Side-chain changes in a nanobody against a Trm112 family protein

The target is a bacterial Trm112 family protein.

Target sequence: MGNQAPISEDLLNILRCPVGVHDKTKGDDPGRLRLVNNLWLVCDDSGYKYPIRDGIPVLLPEEGQKWKDVPESELPSVLPPESN

Starting nanobody, numbered sequentially along the chain: EVQLVESGGGVVQPGGSLRLSCAASGFALSDYLMAWYRQAAGIERELIASINEYGGIAYVDSVKGRFTISRDNSENTMYLQMNSLRAEDTGLYYCARIDVVLGIRYYWGQGTLVTVSS

In silico complex, binder last:
């Protein structure tokens, strides 16, 4: 596939981690997200990571907590299917 | 139904000020990511300012220090105070609600025209 990012830079710059946004110890604008491997949104303030599934950022606290303890370097490069 | 109605646009000289309003209906704007976009002739809409449901505010560099986004939850209205206006600020200004939970979706108003000219 081409070099197209899964989310626009403008939208990336205004989205916030639903958990990290509440951490007042992290400054004036906590909960910022970094795009990793064109697939993951990573919040350095909370440690939560969120996949982008079919162009949709799954910005839910329970999804982010699922990946919190997975180091960024070990995040899957192909998303696992949703389980029943 | 989600509705957004912009107002406050007009003609102003360079260095002047305008205050835009975005009246929302069908939802409480304090619960959502809200933004101002602008569109000059022949150019795609560009994000200029945002205020999220947590009160976090962001601006693009070209408007920082000149524009102020705010909201009044009791009036369900978002504002854009534009000071020190320049010719390059001329364009059609849109307010937007941006949904991300079930997919990225934009809700737009009709736009209000700002013309900065001598």
């Amino acid at each position: 596939m081409g070099n197209q990012a899964p989310i626009s830079e403008d939208l990336l710059n205004i989205l916030r981690c639903p958990v990290g946004v509440h951490d007042k110890t992290k400054g004036d604008d906590p909960g910022r997200l970094r795009l990793v491997n064109n697939l993951w949104l990573v919040c350095d303030d909370s440690g939560y990571k969120y996949p982008i599934r079919d162009g949709i950022p799954v910005l839910l606290p329970e999804e982010g907590q699922k990946w919190k303890d997975v180091p960024e370097s070990e995040l899957p490069s192909v998303l696992p299917p949703e389980s029943n | 139904e989600v509705q957004l109605v912009e107002s406050g646009g007009g003609v102003v000289q360079p260095g002047g000020s305008l205050r835009l309003s975005c009246a929302a209906s069908g939802f409480a704007l304090s619960d959502y990511l809200m933004a101002w976009y602008r569109q000059a002739a022949g150019i795609e809409r560009e994000l200029i300012a945002s205020i999220n449901e947590y009160g976090g505010i962001a601006y693009v560099d070209s408007v920082k220090g000149r524009f102020t986004i705010s909201r009044d939850n009791s009036e369900n209205t978002m504002y854009l105070q534009m000071n020190s206006l320049r010719a390059e600020d001329t364009g059609l200004y849109y307010c937007a609600r941006i949904d991300v939970v079930l997919g990225i979706r934009y809700y737009w108003g009709q736009g209000t025209l700002v013309t900065v000219s001598s």

All structures and binding outcomes here are computed predictions rather than measurements.

Mutant 1. Suppose S50M is made in the starting nanobody, which serves as the working design. Would it be a poorer predicted binder?

Result: Yes, a poorer one. The binder's Ser50, in CDR2, rests against target Ile14, and with methionine there is no reliably modelled complex. The longer side chain may lack room. Serine stays.

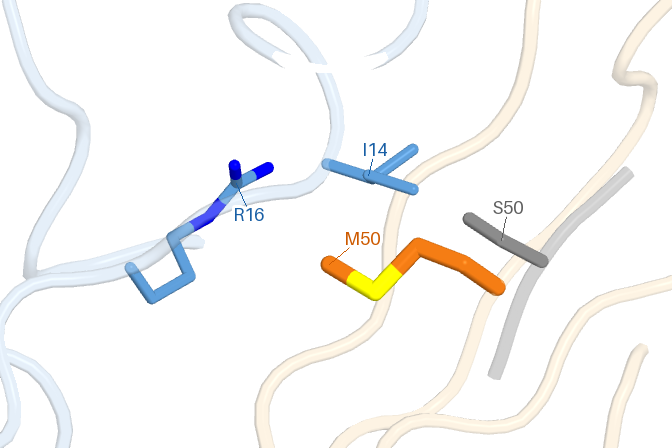
S50M, with the old side chain gray, the new one orange, and target Ile14 and Arg16 blue. Only one of the repeated predictions is pictured each time, with dashes for its possible hydrogen bonds; some don't hold up in repeat predictions, and the text doesn't count them.

Mutant 2. Do L102I and Y106G together raise predicted binding?

Result: They don't; they lower it. In CDR3, Leu102 grazes target Ile56 and Tyr106 grazes target Leu11. The mutant's placement is uncertain, and the loss cannot be assigned to either change alone. Neither is kept.

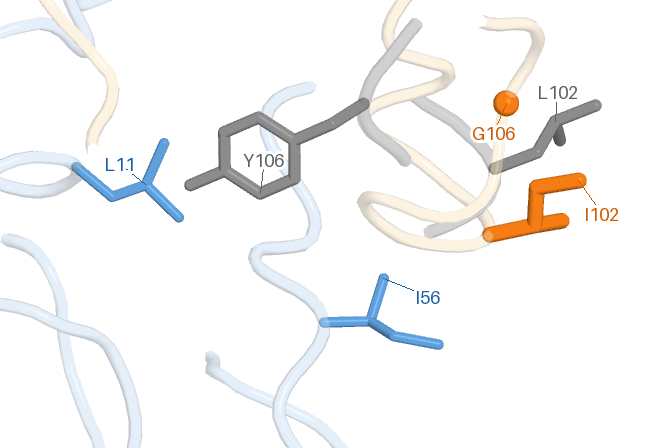
L102I and Y106G beside target Leu11 and Ile56.

Mutant 3. Would a mutant carrying Y54I and I98V be expected to bind less well than the working design?

Result: Yes, less well. Tyr54 in CDR2 lies against target Val21 and His22, while Ile98 in CDR3 brushes target Leu11 and Ile14. Both replacements are smaller, so lost contact surface may explain why no dependable pose emerges. Both are dropped.

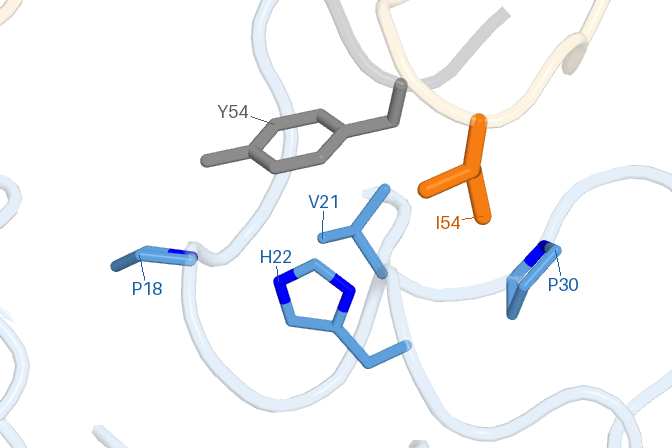
Y54I with target Pro18, Val21, His22 and Pro30.

Mutant 4. Suppose G103N is present. Would the nanobody become a poorer predicted binder?

Result: No, about as good as before. The binder's Gly103 only skims target Ile56, and asparagine does the same. The added amide seems tolerated without finding a useful partner, so glycine remains.

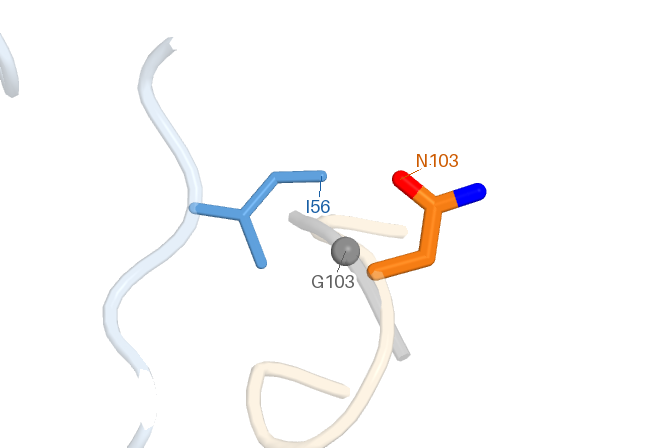
G103N next to target Ile56.

Mutant 5. Is I104T predicted to raise binding?

Result: It isn't; it lowers it. Ile104 in CDR3 nestles against target Leu11 and Pro57, whereas the threonine mutant cannot be placed with confidence. Threonine is shorter and carries a hydroxyl, probably a poor match for these nonpolar partners. Isoleucine stays.

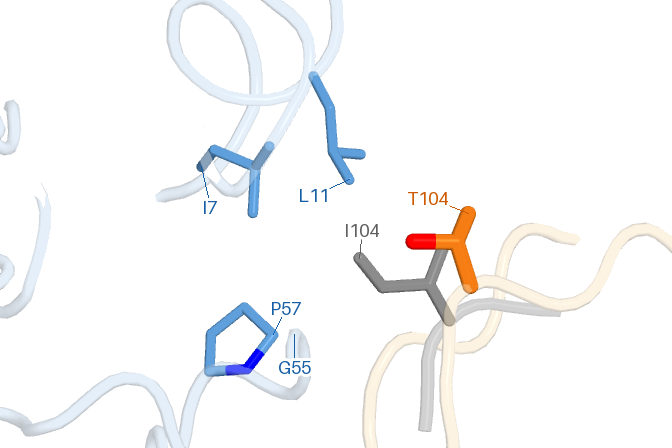
I104T among target Ile7, Leu11, Gly55 and Pro57.

Mutant 6. Would the A58G mutant be expected to bind less well than the working design?

Result: No, about as well. Ala58 in CDR2 makes only glancing contact with target Ile14, and glycine makes no consistent contact. The methyl group apparently contributes little. The working design is unchanged.

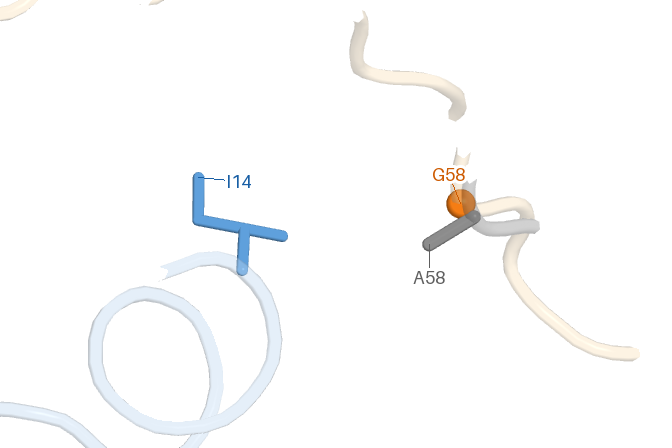
A58G beside target Ile14.

Mutant 7. Suppose S50P and Y106W are both present. Would predicted binding be poorer?

Result: Yes, poorer. The binder's Ser50 meets target Ile14 and its Tyr106 just reaches target Leu11, but the mutant has no trustworthy pose. Proline might distort the backbone, or tryptophan might crowd its neighbours; the pair cannot tell us which. Both are discarded.

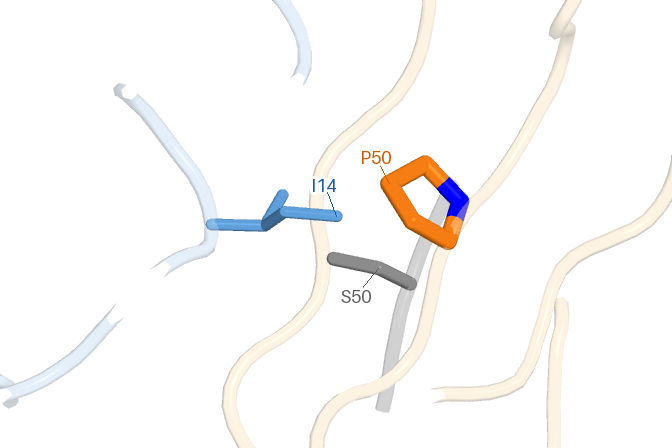
S50P beside target Ile14.

Mutant 8. Do I104L and Y106L together raise computed binding?

Result: They don't; they lower it. The binder's Ile104 sits against target Leu11 and Pro57, with its Tyr106 at the edge of that same leucine. The mutant's pose is unresolved. Both replacements are hydrophobic, which suggests that shape matters too. Neither is carried forward.

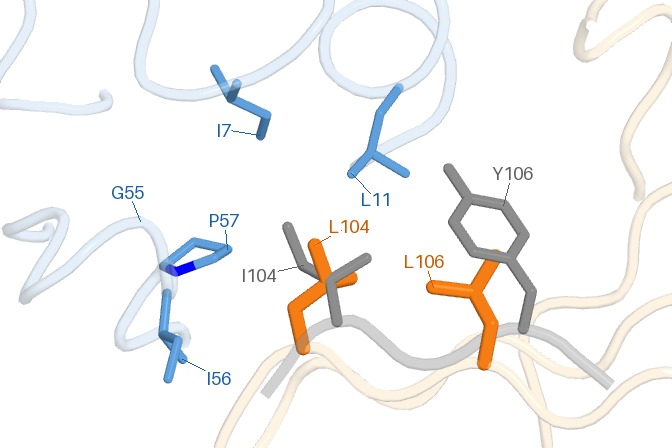
I104L and Y106L with target Ile7, Leu11, Ile56 and Pro57.

Mutant 9. Would the V100E mutant be predicted to bind less well than the working design?

Result: Yes, less well. Val100 in CDR3 presses against target Leu15, and glutamate leaves no convincing complex. Burying a charge against leucine would strip away its water without compensation, a likely reason for the loss. Valine stays.

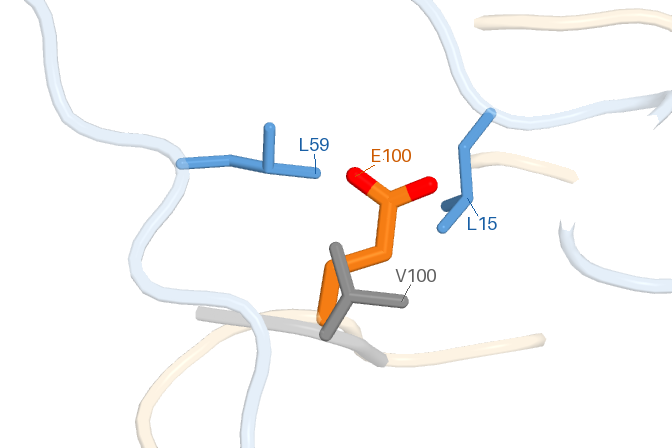
V100E laid onto the earlier design's pose, with target Leu15 and Leu59.

Mutant 10. Suppose V100N is present. Would the nanobody be a poorer predicted binder?

Result: Yes, a poorer one. With neutral asparagine replacing the valine that meets target Leu15, the pose is again uncertain. Charge alone therefore cannot explain both losses, and the position seems to need a nonpolar side chain. Valine is retained.

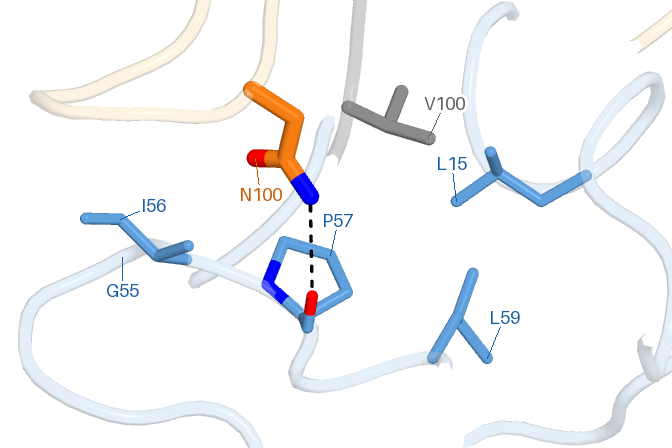
V100N with target Leu15, Ile56, Pro57 and Leu59.

Mutant 11. Does L33V raise predicted binding?

Result: It doesn't; it lowers it. Leu33 in CDR1 leans on target Ile14, and the mutant has no reliable placement. Valine is also nonpolar but one carbon shorter, so it may not reach. Leucine stays.

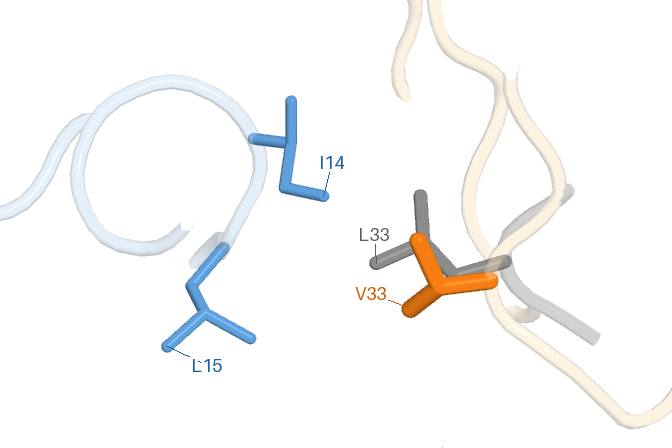
L33V near target Ile14 and Leu15.

Mutant 12. Would the Y54M mutant be expected to bind less well than the working design?

Result: Yes, less well. The binder's Tyr54 covers target Val21 and His22, while methionine gives no well-defined complex. A flexible chain may be a poor substitute for a broad, rigid ring. The change is dropped.

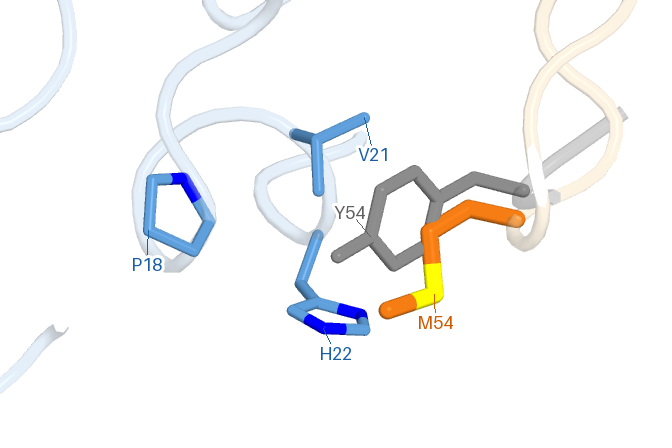
Y54M with target Pro18, Val21 and His22.

Mutant 13. Suppose S50E is present. Would modelled binding be poorer?

Result: Yes, poorer. The binder's small serine against target Ile14 becomes a long, charged glutamate, and the pose becomes doubtful. Since methionine also loses here, size is a plausible shared cause. Serine remains.

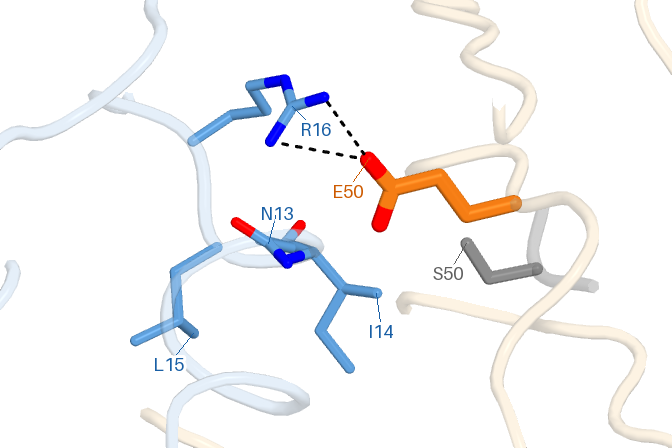
S50E with target Asn13, Ile14, Leu15 and Arg16.

Mutant 14. Does Y54W raise predicted binding?

Result: It does. Where the binder's Tyr54 meets target Val21 and His22, Trp54 spreads across target Arg16, Pro18 and Val21. Elsewhere, binder Val101 gains contact with target Leu60. Together with the methionine result, this suggests that the patch rewards a wide aromatic face. Y54W joins the working design.

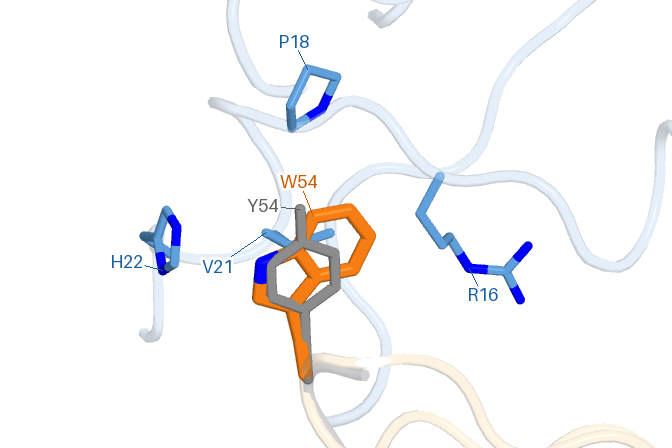
Y54W with target Arg16, Pro18, Val21 and His22.

Mutant 15. Would the I104L mutant be predicted to bind less well than the working design?

Result: Yes, less well. The binder's Ile104 touches both Leu11 and Pro57 of the target, but leucine keeps only Leu11. Leucine shares isoleucine's size and threonine its branching near the backbone, yet both lose, so shape and nonpolar bulk seem to be needed together. Isoleucine stays.

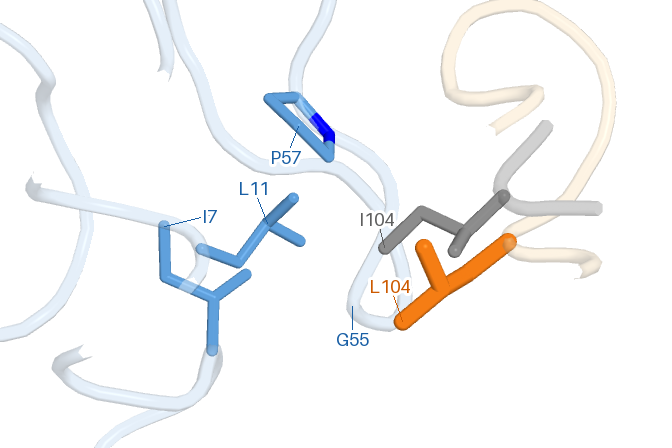
I104L among target Ile7, Leu11, Gly55 and Pro57.

Mutant 16. Suppose L102F is present. Would the nanobody become a poorer predicted binder?

Result: Yes, a poorer one. The binder's Phe102, like leucine, merely grazes target Ile56. Meanwhile binder Leu47, Val101 and Ile104 lose contact with target Asp10, Leu60 and Pro57 respectively, although binder Val100 gains target Leu11. The ring may shift the interface without adding a useful contact of its own. It is not kept.

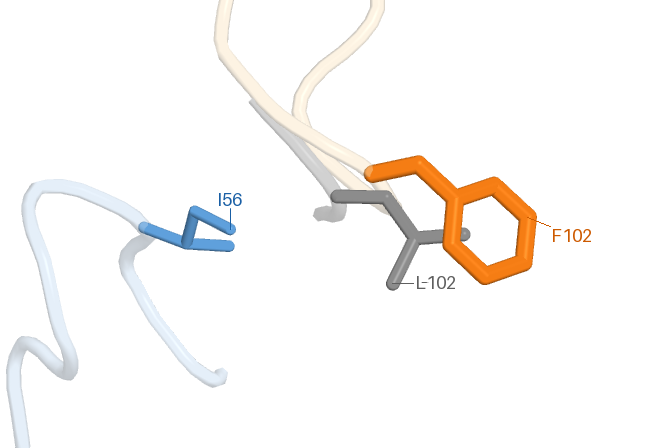
L102F beside target Ile56, with the old binder laid onto the new pose.

Mutant 17. Do N52R and I98F together raise predicted binding?

Result: They don't; they lower it sharply. The binder's Asn52 lightly touches target Ile14 and Arg16, and its Ile98 brushes target Leu11 and Ile14. No credible pose remains. The new arginine could repel target Arg16, and either larger side chain could crowd the interface, but neither change is tested alone. Both are dropped.

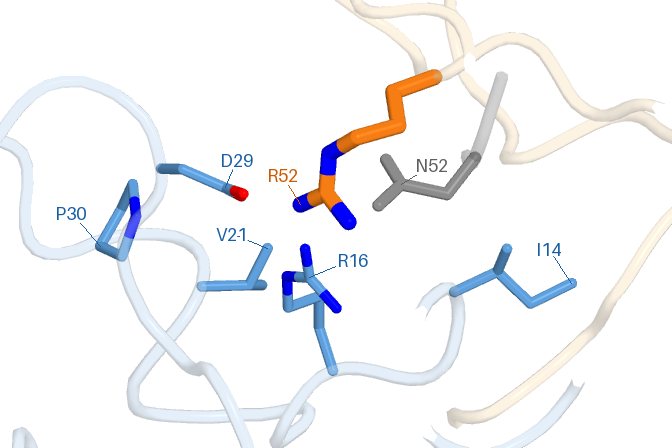
N52R with target Ile14, Arg16, Val21, Asp29 and Pro30.

Mutant 18. Would the L102I mutant be expected to bind less well than the working design?

Result: No, it is expected to bind better. The binder's Leu102 skims target Ile56, whereas Ile102 settles against target Leu60. Binder Ile98 now engages target Leu11, binder Val100 meets target Leu59, and binder Val101 forms a backbone-to-backbone hydrogen bond with that Leu59. The altered branching may seat CDR3 more closely. This points to Y106G as the problem in mutant 2, though that mutant also lacks Trp54. L102I is carried forward.

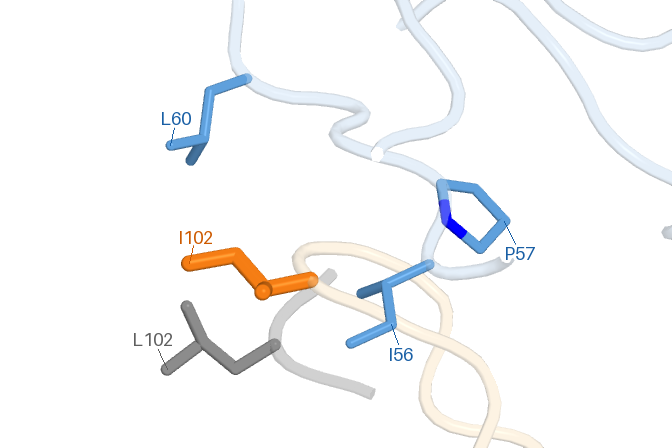
L102I with target Ile56, Pro57 and Leu60.

Mutant 19. Suppose A58W and I102Y are both present. Would the nanobody become a poorer predicted binder?

Result: No, a better one. The binder's Ala58 scarcely reaches target Ile14, while Trp58 lies against both Asn13 and Ile14 on that helix. Binder Tyr102 keeps the contact with target Leu60. Nearby, binder Val100 trades target Leu59 for Pro57, and binder Val101 now rests against target Leu59. The backbone hydrogen bonds from binder Val101 to target Leu59 and from binder Gly103 to target Pro57 are lost. Added packing may outweigh them, but neither change can be credited alone. Both are kept.

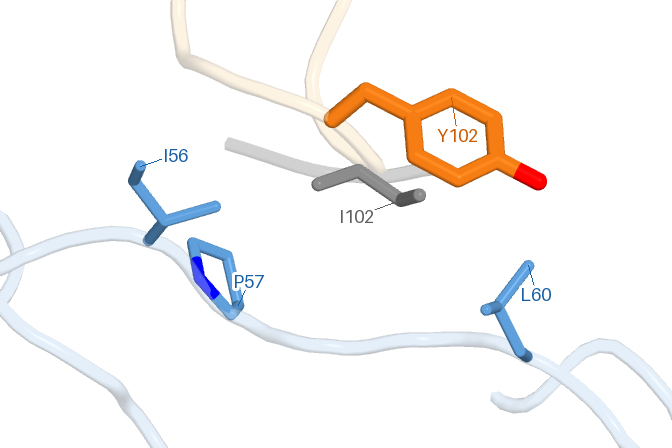
I102Y with target Ile56, Pro57 and Leu60.

The best design overall carries Y54W, A58W and L102Y relative to the start. It is predicted to bind far better than the starting nanobody, with moderate confidence in the modelled interface.

Its sequence: EVQLVESGGGVVQPGGSLRLSCAASGFALSDYLMAWYRQAAGIERELIASINEWGGIWYVDSVKGRFTISRDNSENTMYLQMNSLRAEDTGLYYCARIDVVYGIRYYWGQGTLVTVSS

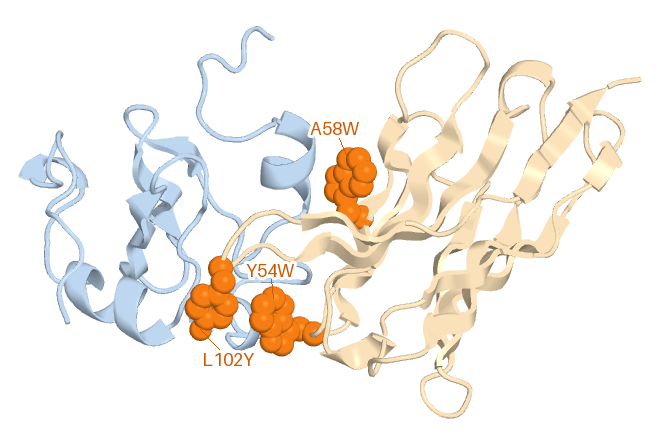
The whole final complex, with the target pale blue, the binder pale orange and the side chains that differ from the start as orange spheres.

The predictions favor a binder that covers this target's nonpolar side chains with closely fitted ones of its own. Binder Leu33, framework Leu47, Ser50 and Trp58 gather around target Ile14. Position 33 appears to need leucine's reach and position 50 a small residue, while position 58 accommodates tryptophan. At binder position 54, tryptophan does best of those tried, lying across target Pro18, Val21 and His22 in the final model.

CDR3 supplies the rest. Its Ile98 and Ile104 meet target Leu11, its Val100 meets target Leu15 and shares target Pro57 with Ile104, and its Val101 and Tyr102 cover the stretch formed by target Leu59 and Leu60. The predictions favor nonpolar valine at 100 and isoleucine in particular at 104. Position 102 follows no simple size rule: isoleucine helps, phenylalanine hurts, and tyrosine is tested only alongside Trp58. What the favored residues there share is contact with target Leu60.

The predictions disfavor polar side chains at binder positions 100 and 104, long ones at 50, a shorter one at 33, loss of the ring at 54, and the pairing of Arg52 with Phe98.